# Mutating an antibody Fv against a DUF982 protein

The target is a DUF982 domain-containing protein from the Rhizobium/Agrobacterium group.

Target sequence (residues cited without a prefix): MPDIIWDIPLTITSDEGPYTINGPKEALHYLENNWPVDCGPLCEAAKVACTAALQPGEEIEESRGAFVRAAIEAENPVLAP

Starting Fv (heavy chain H: and light chain L:, each numbered sequentially): VH: QVQLLESGAELARPGASVKLSCKASGYTFTSHYMQWVRQRPGQGLEWIGAISPRSGNTRYSQKFKGKATLTADTSSSTASMQLSSLASEDSAVYYCARLAPAMDYWGQGTSVTVSS VL: DIQMTQSPSSLSASLGGKVTITCKANQDIVRVLAWYQHKPGKGPRLLIYYAKRLHSGISSRFSGSGSGRDYSFSISNLEPEDAATYYCLQMQGYPLTFGGGTKLEIK

Computed backbone of the complex, before any changes:
């Protein structure tokens, strides 16, 4: 299967410089393994949206918006390239 | 299986304090916010606040600041809520609930009765 | 604060029927909304999260939809066990807020 990616990737700041997230799979990994703070309600919603985006027939771009909102909740806004 | 077991019913006089507990099992206690919700007789559900057992970070509804104090003990997997300066309007059923992806598992509720 | 207006406050319906309950937010909550069933003496039960996702083990007779400020919840093929009070909960912003509840009676 082709990789499921967003139309426009996101860049998040890390200690080692900019980190690009290309789609819901990478976003889900980051939310689960690299999240810098406690996972609040918007972080949890982003996990739901990213997981759903990996299923056939699901809305992919909704997961991007959900990830942005989770990042704002964590006070680590993301940038589009 | 996820279980949240709340402490037993409380009967208190006005001005007293009570401490309610919520013992978690069946999941990693430190991975999820614990929420607290109340229901007064004949009323709907009200959110009180939340605690991260991992960090100890708390959030409170403005209505409950100064009334409720949330703590968590990771060694016993127990979240607690202390209610202070009790008044009759604090008589209610109090619930704990885990967050993920919503409040997905709830305790059975603890009844608090404040009577003079 | 985000206010949730839930309608109706009470509802009576027949076995095998269908009911729909609504929640309206005073601002966009971007589908960060859950639906709960609450029976006396028990903790609430999560039915639906993220506006439309069924929680594990919940019958597909329960459904949810909506976006923005307007959200709906339906129960089809009503059973006696569906008699309960139903609540929406928004989790887009603190404080978390519930709708006022809808008491469903069967018959």
């Amino acid at each position: 299967m082709p990789d499921i990616i967003w139309d426009i990737p996101l860049t998040i700041t890390s200690d080692e410089g900019p980190y690009t997230i290309n789609g819901p799979k990478e976003a889900l990994h980051y939310l689960e393994n690299n999240w810098p703070v406690d996972c609040g309600p918007l972080c949890e919603a982003a996990k739901v949206a990213c997981t759903a985006a990996l299923q056939p027939g699901e809305e992919i771009e909704e997961s991007r918006g959900a990830f942005v909102r989770a990042a704002i909740e964590a006070e680590n806004p993301v940038l589009a390239p | 299986q996820v279980q949240l077991l709340e402490s037993g019913a409380e009967l208190a006089r006005p001005g007293a304090s009570v401490k309610l507990s919520c013992k978690a099992s069946g999941y990693t206690f430190t991975s999820h916010y614990m929420q607290w919700v109340r229901q007064r007789p004949g009323q709907g559900l009200e959110w009180i606040g939340a605690i991260s057992p991992r960090s100890g970070n708390t959030r409170y509804s403005q209505k409950f600041k100064g009334k409720a104090t949330l703590t968590a003990d990771t060694s016993s997997s127990t979240a607690s809520m202390q209610l202070s300066s009790l008044a009759s309007e604090d008589s209610a059923v109090y619930y704990c609930a885990r967050l993920a992806p919503a409040m997905d598992y709830w305790g059975q509720g603890t009844s608090v009765t404040v009577s003079s | 604060d985000i206010q949730m207006t839930q309608s109706p406050s009470s509802l009576s319906a027949s076995l095998g029927g269908k009911v729909t309950i609504t929640c309206k937010a005073n601002q966009d909550i971007v589908r960060v909304l859950a639906w709960y069933q609450h029976k006396p003496g028990k903790g609430p039960r999560l039915l639906i999260y993220y506006a439309k996702r069924l929680h594990s083990g919940i019958s597909s007779r329960f459904s949810g939809s909506g976006s923005g400020r307007d959200y709906s919840f339906s129960i089809s093929n009503l059973e006696p066990e569906d008699a309960a009070t139903y609540y929406c909960l928004q989790m887009q912003g603190y404080p978390l807020t519930f709708g006022g509840g809808t008491k469903l009676e069967i018959k």

All structures and binding effects described here come from computational prediction, not from measurement.

## Trial 1: L:V30F

L:V30, in CDR-L1, rests against the target's helical residue R69. With phenylalanine in its place, predicted affinity rises, and this becomes the working design. The partner is still R69, but a flat aromatic ring probably offers the long arginine side chain a better surface than valine does.

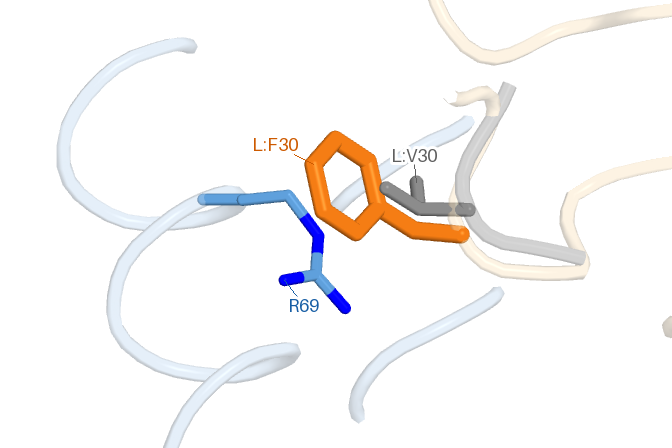
L:V30F beside R69, with the old side chain in gray, the new one in orange and target residues in blue. Throughout, dashed lines are the polar contacts of just the one model drawn; only those that persist from model to model count as bonds in the text.

## Trial 2: L:F30S

Serine now replaces the ring that lies against R69. The mutation is predicted to weaken binding, so L:F30 stays. L:S30 touches E62 instead, and although some contacts form elsewhere, L:V32 loses L42 and L:Y50 no longer nestles against A45 and E62. The ring may help seat its neighbors.

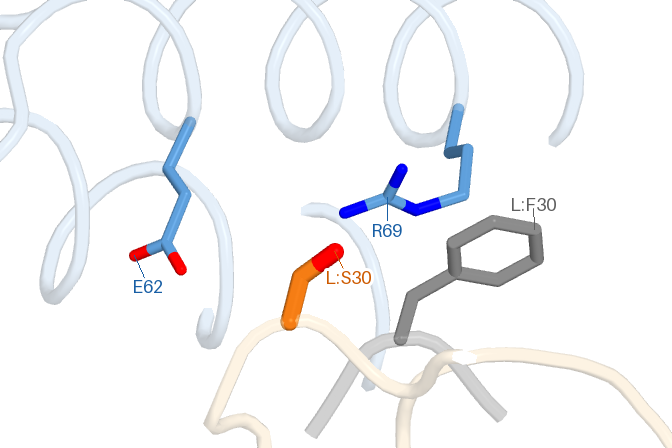
L:F30S, shown with E62 and R69.

## Trial 3: L:V32D and L:R53Y

L:V32 sits against L42 and A45, while L:R53, in CDR-L2, forms a salt bridge with E58. Mutating both lowers predicted affinity, and the pair is set aside. L:D32 keeps only A45; L:Y53 meets V48 and hydrogen-bonds to E58, which gains a salt bridge from L:K52. A carboxylate beside nonpolar residues could be costly, but this trial alone cannot separate the two mutations.

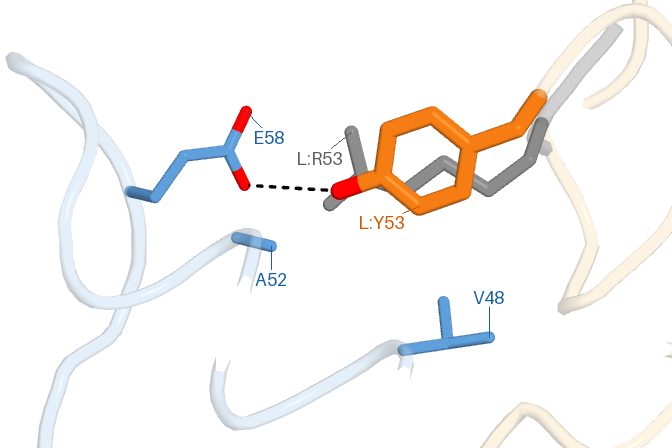
L:R53Y with V48, A52 and E58.

## Trial 4: H:N57D and L:R31P

H:N57, in CDR-H2, only grazes D38, whereas L:R31 lies against E62 and pairs with its charge. The double mutant is far less likely to bind, by the model, and is dropped. No reliable bound arrangement emerges. Aspartate might repel D38, and proline removes a positive charge while constraining the backbone; either or both could be responsible.

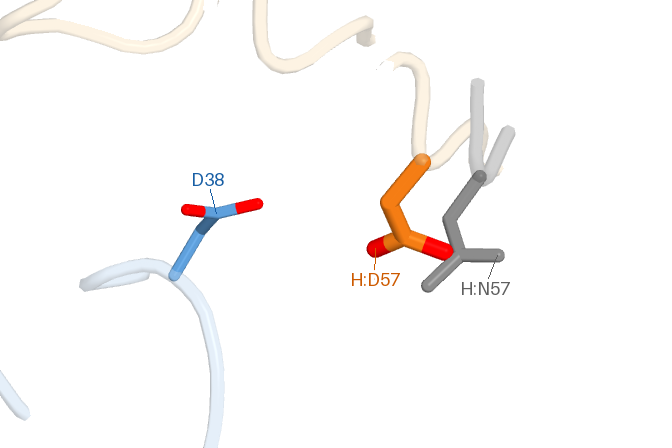
H:N57D and the target's D38.

## Trial 5: L:Y49S

The framework residue L:Y49 leans on V48 in a target helix. Shrinking it to serine is predicted to weaken binding, so tyrosine remains. L:S49 makes no consistent contact with the target, and the salt bridge from L:R53 to E58 also disappears. Serine is presumably too short to cover V48.

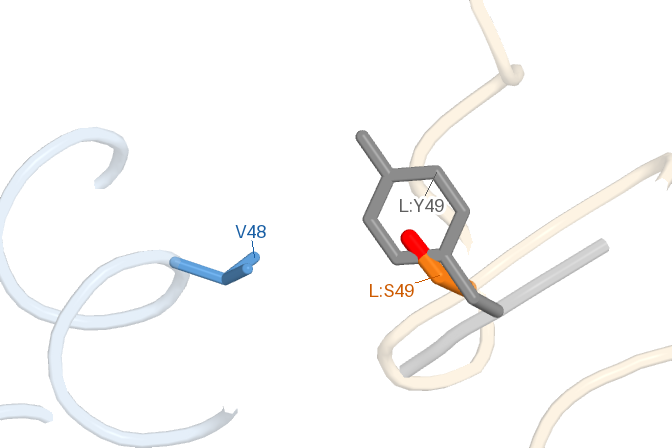
L:Y49S near V48.

## Trial 6: L:Y50R

L:Y50, in CDR-L2, covers A45, V48, A49 and E62, and hydrogen-bonds to E62. With arginine here, predicted affinity falls sharply, and the working design is unchanged. The model cannot place the mutant on the target with confidence. Arginine could in principle pair with E62, but it is probably a poor substitute for a ring on this largely nonpolar patch.

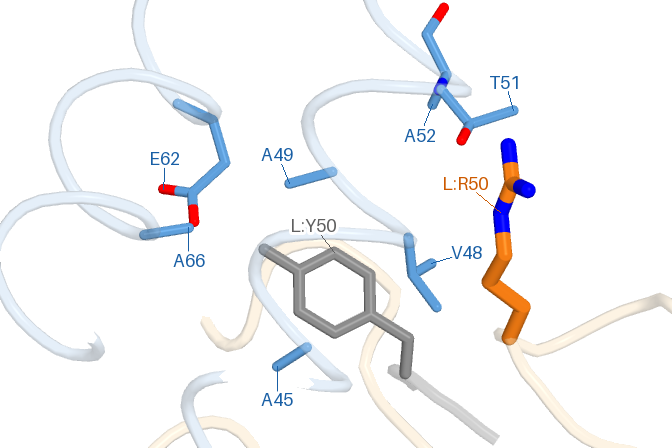
L:Y50R with A45, V48, A49, T51, A52, E62 and A66.

## Trial 7: L:F30L

Leucine takes the place of L:F30 against R69, keeping the position hydrophobic. The model rates this design much less likely to bind, and it is discarded. L:L30 still reaches R69, though L:Q92 loses L42. Hydrophobicity alone seems insufficient, but the contacts do not explain why leucine costs more than serine.

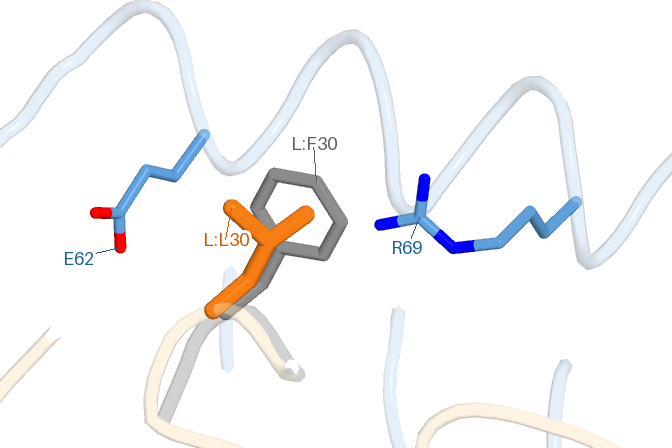
L:F30L with E62 and R69, the old binder superimposed on the new pose.

## Trial 8: L:R53Y

The arginine that forms a salt bridge with E58 again becomes tyrosine, this time alone. The mutation is predicted to strengthen binding and joins L:V30F in the working design. L:Y53 lies across V48 and A52 and hydrogen-bonds to E58, while L:K52 takes over the salt bridge. The binder thus appears to gain nonpolar contact without giving up a charge pair. Trial 3 differs only by L:V32D, which points to the aspartate as the cause of that setback.

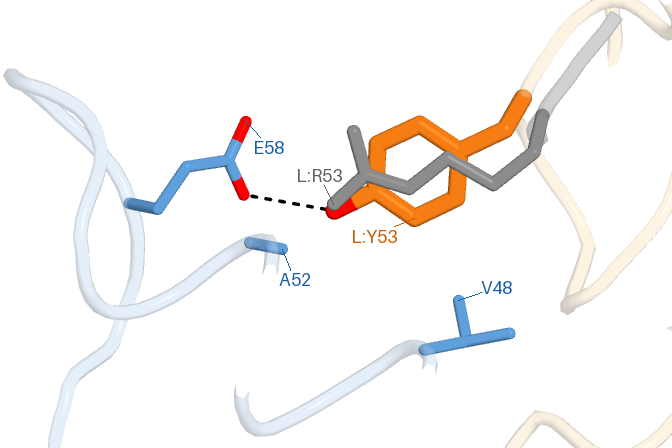
L:R53Y as a single mutation, with V48, A52 and E58.

## Trial 9: L:Y53L

Leucine replaces the new tyrosine, which touches V48, A52 and E58. Predicted affinity falls, so L:Y53 is retained. L:L53 merely brushes V48, and in CDR-H3, H:A100 loses contact with E44. Leucine probably lacks the reach to span this site, and it has no hydroxyl to offer E58.

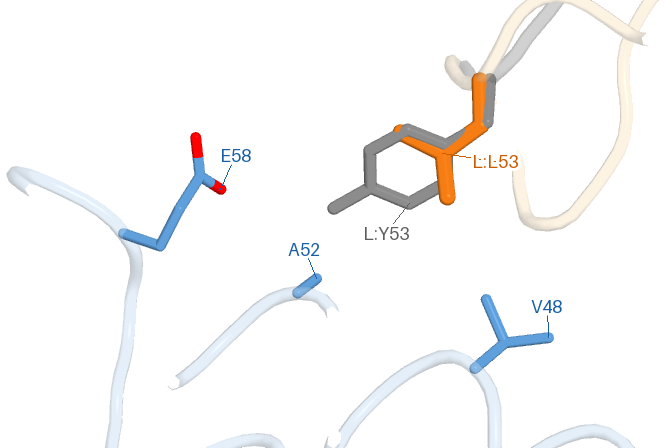
L:Y53L alongside V48, A52 and E58.

## Trial 10: L:R31I

L:R31, the salt-bridge partner of E62, becomes isoleucine. This is predicted to weaken binding greatly and is not kept. L:I31 finds no lasting partner, L:Y50 loses its hydrogen bond to E62, and both H:L99 and H:A100 lose E44. A branched, nonpolar side chain seems ill suited to this acidic area and may unsettle the wider interface.

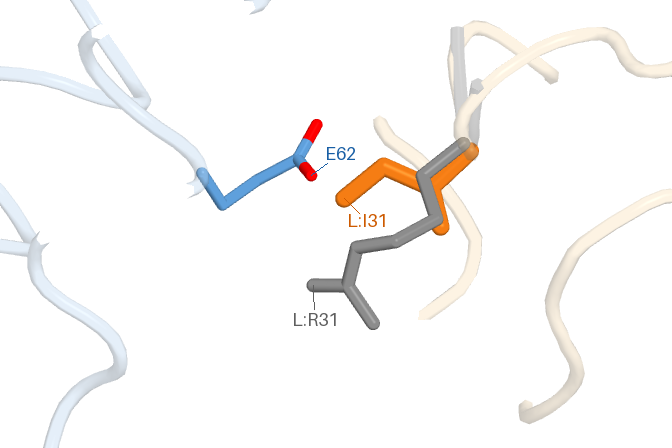
L:R31I next to E62.

## Trial 11: L:V32L

L:V32, in contact with L42 and A45, is lengthened to leucine. Predicted affinity drops steeply, and valine stays. Despite its extra carbon, L:L32 touches only A45. L:Y50 also loses its close fit against A45 and E62, and H:A100 leaves E44. The space is probably tight enough that a larger side chain displaces its neighbors.

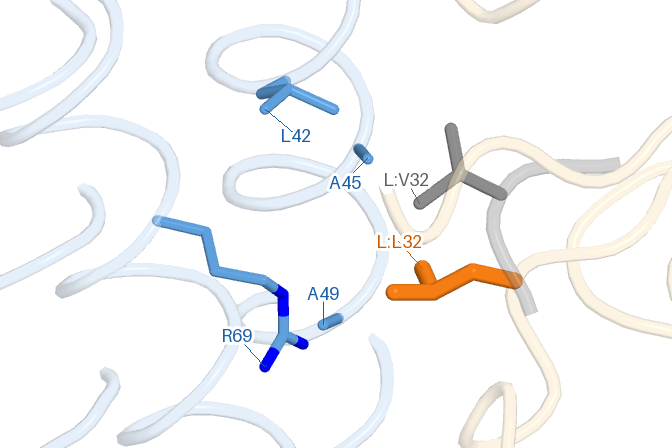
L:V32L among L42, A45, A49 and R69.

## Trial 12: L:Y50F

This mutation removes just the hydroxyl from L:Y50, the residue spanning A45, V48, A49 and E62. The design is less likely to bind, by the model, so tyrosine is kept. L:F50 holds V48 and A49 but loses A45 and all contact with E62. Given the larger penalty for arginine, the ring probably provides the basic fit and the hydroxyl secures it.

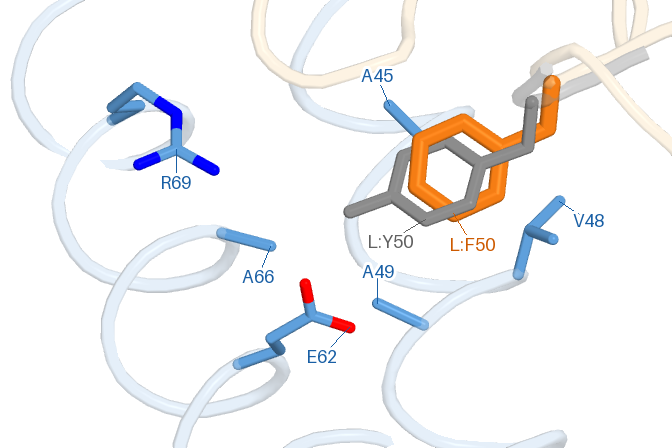
L:Y50F with A45, V48, A49, E62, A66 and R69.

## Trial 13: H:P101G and L:Q92F

H:P101, in CDR-H3, makes only glancing contact with E44 and V48; L:Q92, in CDR-L3, rests on L42. Together the mutations are predicted to strengthen binding, and both enter the working design. The H:G101 backbone hydrogen-bonds to E44, plausibly because glycine has the amide hydrogen that proline lacks. L:F92 spreads over both L42 and R69.

Elsewhere, H:H32 gains a hydrogen bond to E44 and H:N57 one to D38, H:A100 loses E44, and L:R31 switches from E62 to E59. Neither mutation is tested alone, so the credit belongs to the pair.

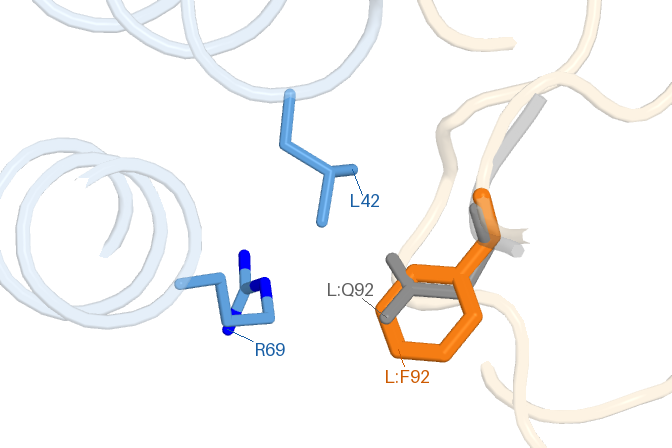
L:Q92F with L42 and R69.

## Trial 14: L:M91S

L:M91, in CDR-L3, lies only loosely against P41 and L42. Serine leaves predicted affinity essentially unchanged, and the working design keeps methionine. L:S91 is just as marginal a contact, suggesting that this side chain contributes little to the interface.

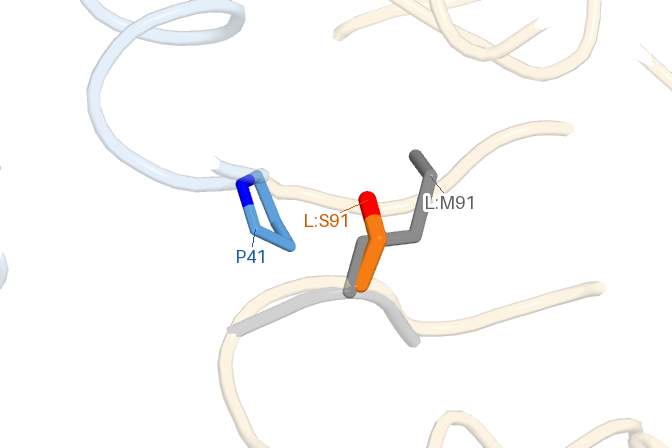
L:M91S near P41.

## Trial 15: L:F30L

Leucine again replaces L:F30 against R69, now with L:Y53, H:G101 and L:F92 present. Predicted affinity falls a long way, and phenylalanine remains. L:L30 only skims E62 and R69, L:R31 returns from E59 to E62, and the hydrogen bonds from H:H32 to E44 and H:N57 to D38 vanish. The same result in two backgrounds supports a preference for the ring.

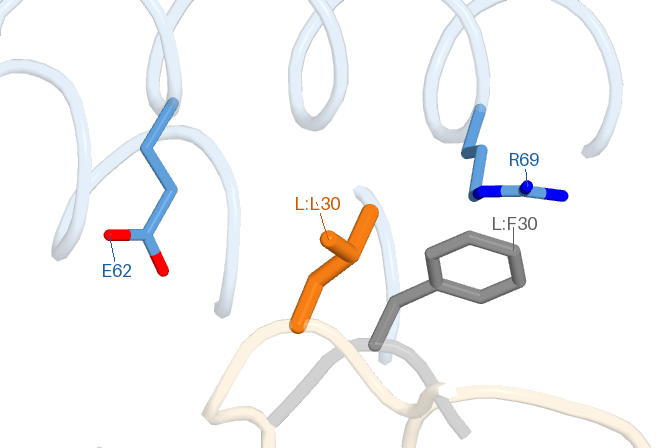
L:F30L in this background, with E62 and R69.

## Trial 16: L:R31N

L:R31, now paired with E59, is exchanged for asparagine. The model finds this design about as likely to bind as the working design, which retains arginine. L:N31 hydrogen-bonds to E62, apparently making up for the lost salt bridge. Set beside the isoleucine result from an earlier background, this suggests that the position needs a hydrogen-bond donor more than a charge.

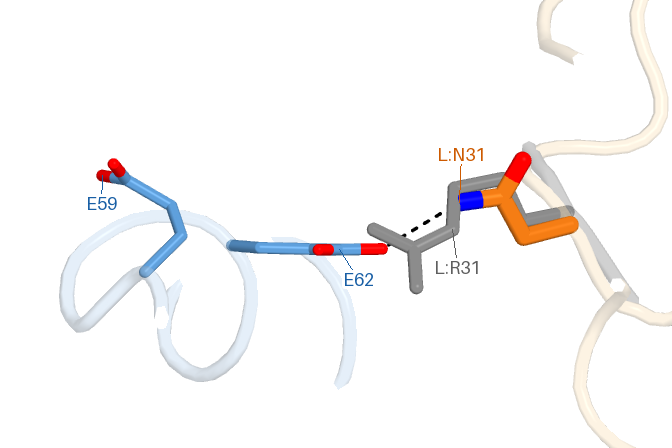
L:R31N with E59 and E62.

## Trial 17: H:S52A

H:S52, in CDR-H2, touches D38 and hydrogen-bonds to it. Alanine makes little difference to predicted binding and is not adopted. H:A52 stays against D38 without the hydrogen bond, and H:R54 fits less closely against that aspartate. The hydroxyl may be dispensable because H:R54, H:S55 and H:N57 also supply D38 with polar partners.

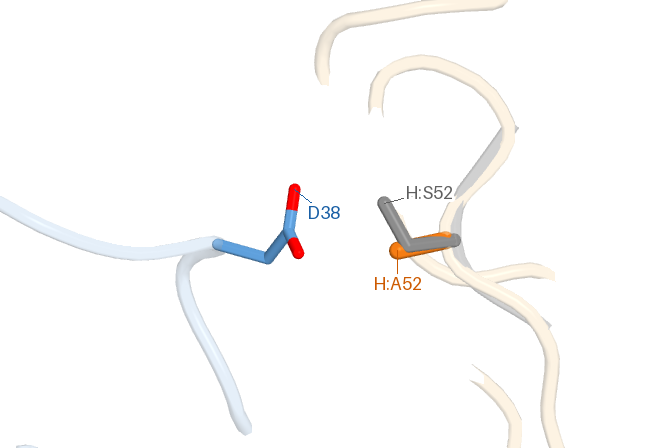
H:S52A beside D38.

## The final design

The best design overall is the one from trial 13, carrying L:V30F, L:R53Y, L:Q92F and H:P101G. It is predicted to bind far more strongly than the starting Fv, and its interface is modelled with confidence.

Final sequence: VH: QVQLLESGAELARPGASVKLSCKASGYTFTSHYMQWVRQRPGQGLEWIGAISPRSGNTRYSQKFKGKATLTADTSSSTASMQLSSLASEDSAVYYCARLAGAMDYWGQGTSVTVSS VL: DIQMTQSPSSLSASLGGKVTITCKANQDIFRVLAWYQHKPGKGPRLLIYYAKYLHSGISSRFSGSGSGRDYSFSISNLEPEDAATYYCLQMFGYPLTFGGGTKLEIK

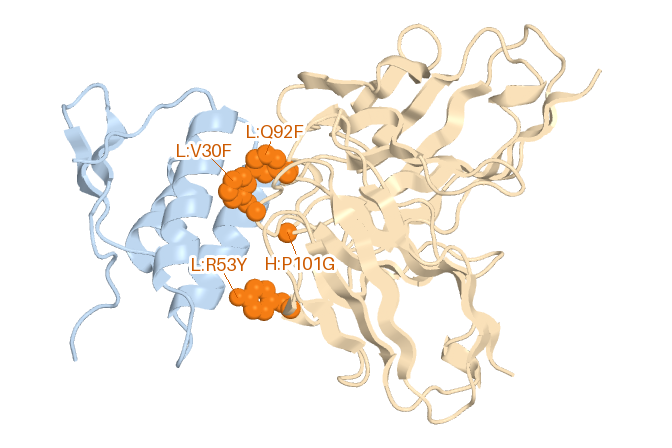
The whole final complex, with the target in pale blue, the binder in pale orange and side chains that differ from the start as orange spheres.

## What this target wants from a binder

The predictions favor aromatic side chains over the target's helical surface. Phenylalanine suits L:30 against R69, and tyrosines at L:49, L:50 and L:53 cover A45, V48, A49 and A52, with the L:Y50 hydroxyl reaching E62. L:32 does best with compact, nonpolar valine against L42 and A45. L:F92, over L42 and R69, is favored in combination with H:G101.

The acidic residues call for polar partners: arginine or asparagine at L:31 near E59 and E62, H:H32 and the H:G101 backbone at E44, and the CDR-H2 cluster around D38. H:Y33 on D38–G40, H:L99 on P41 and E44, and L:Y94 on P41 also contribute contacts but remain untested. Serine at L:91 and alanine at H:52 are tolerated.

The predictions argue against replacing the rings at L:30, L:49, L:50 or L:53 with the nonaromatic residues tried, removing the L:Y50 hydroxyl, adding bulk or negative charge at L:32, placing isoleucine at L:31, or combining H:N57D with L:R31P.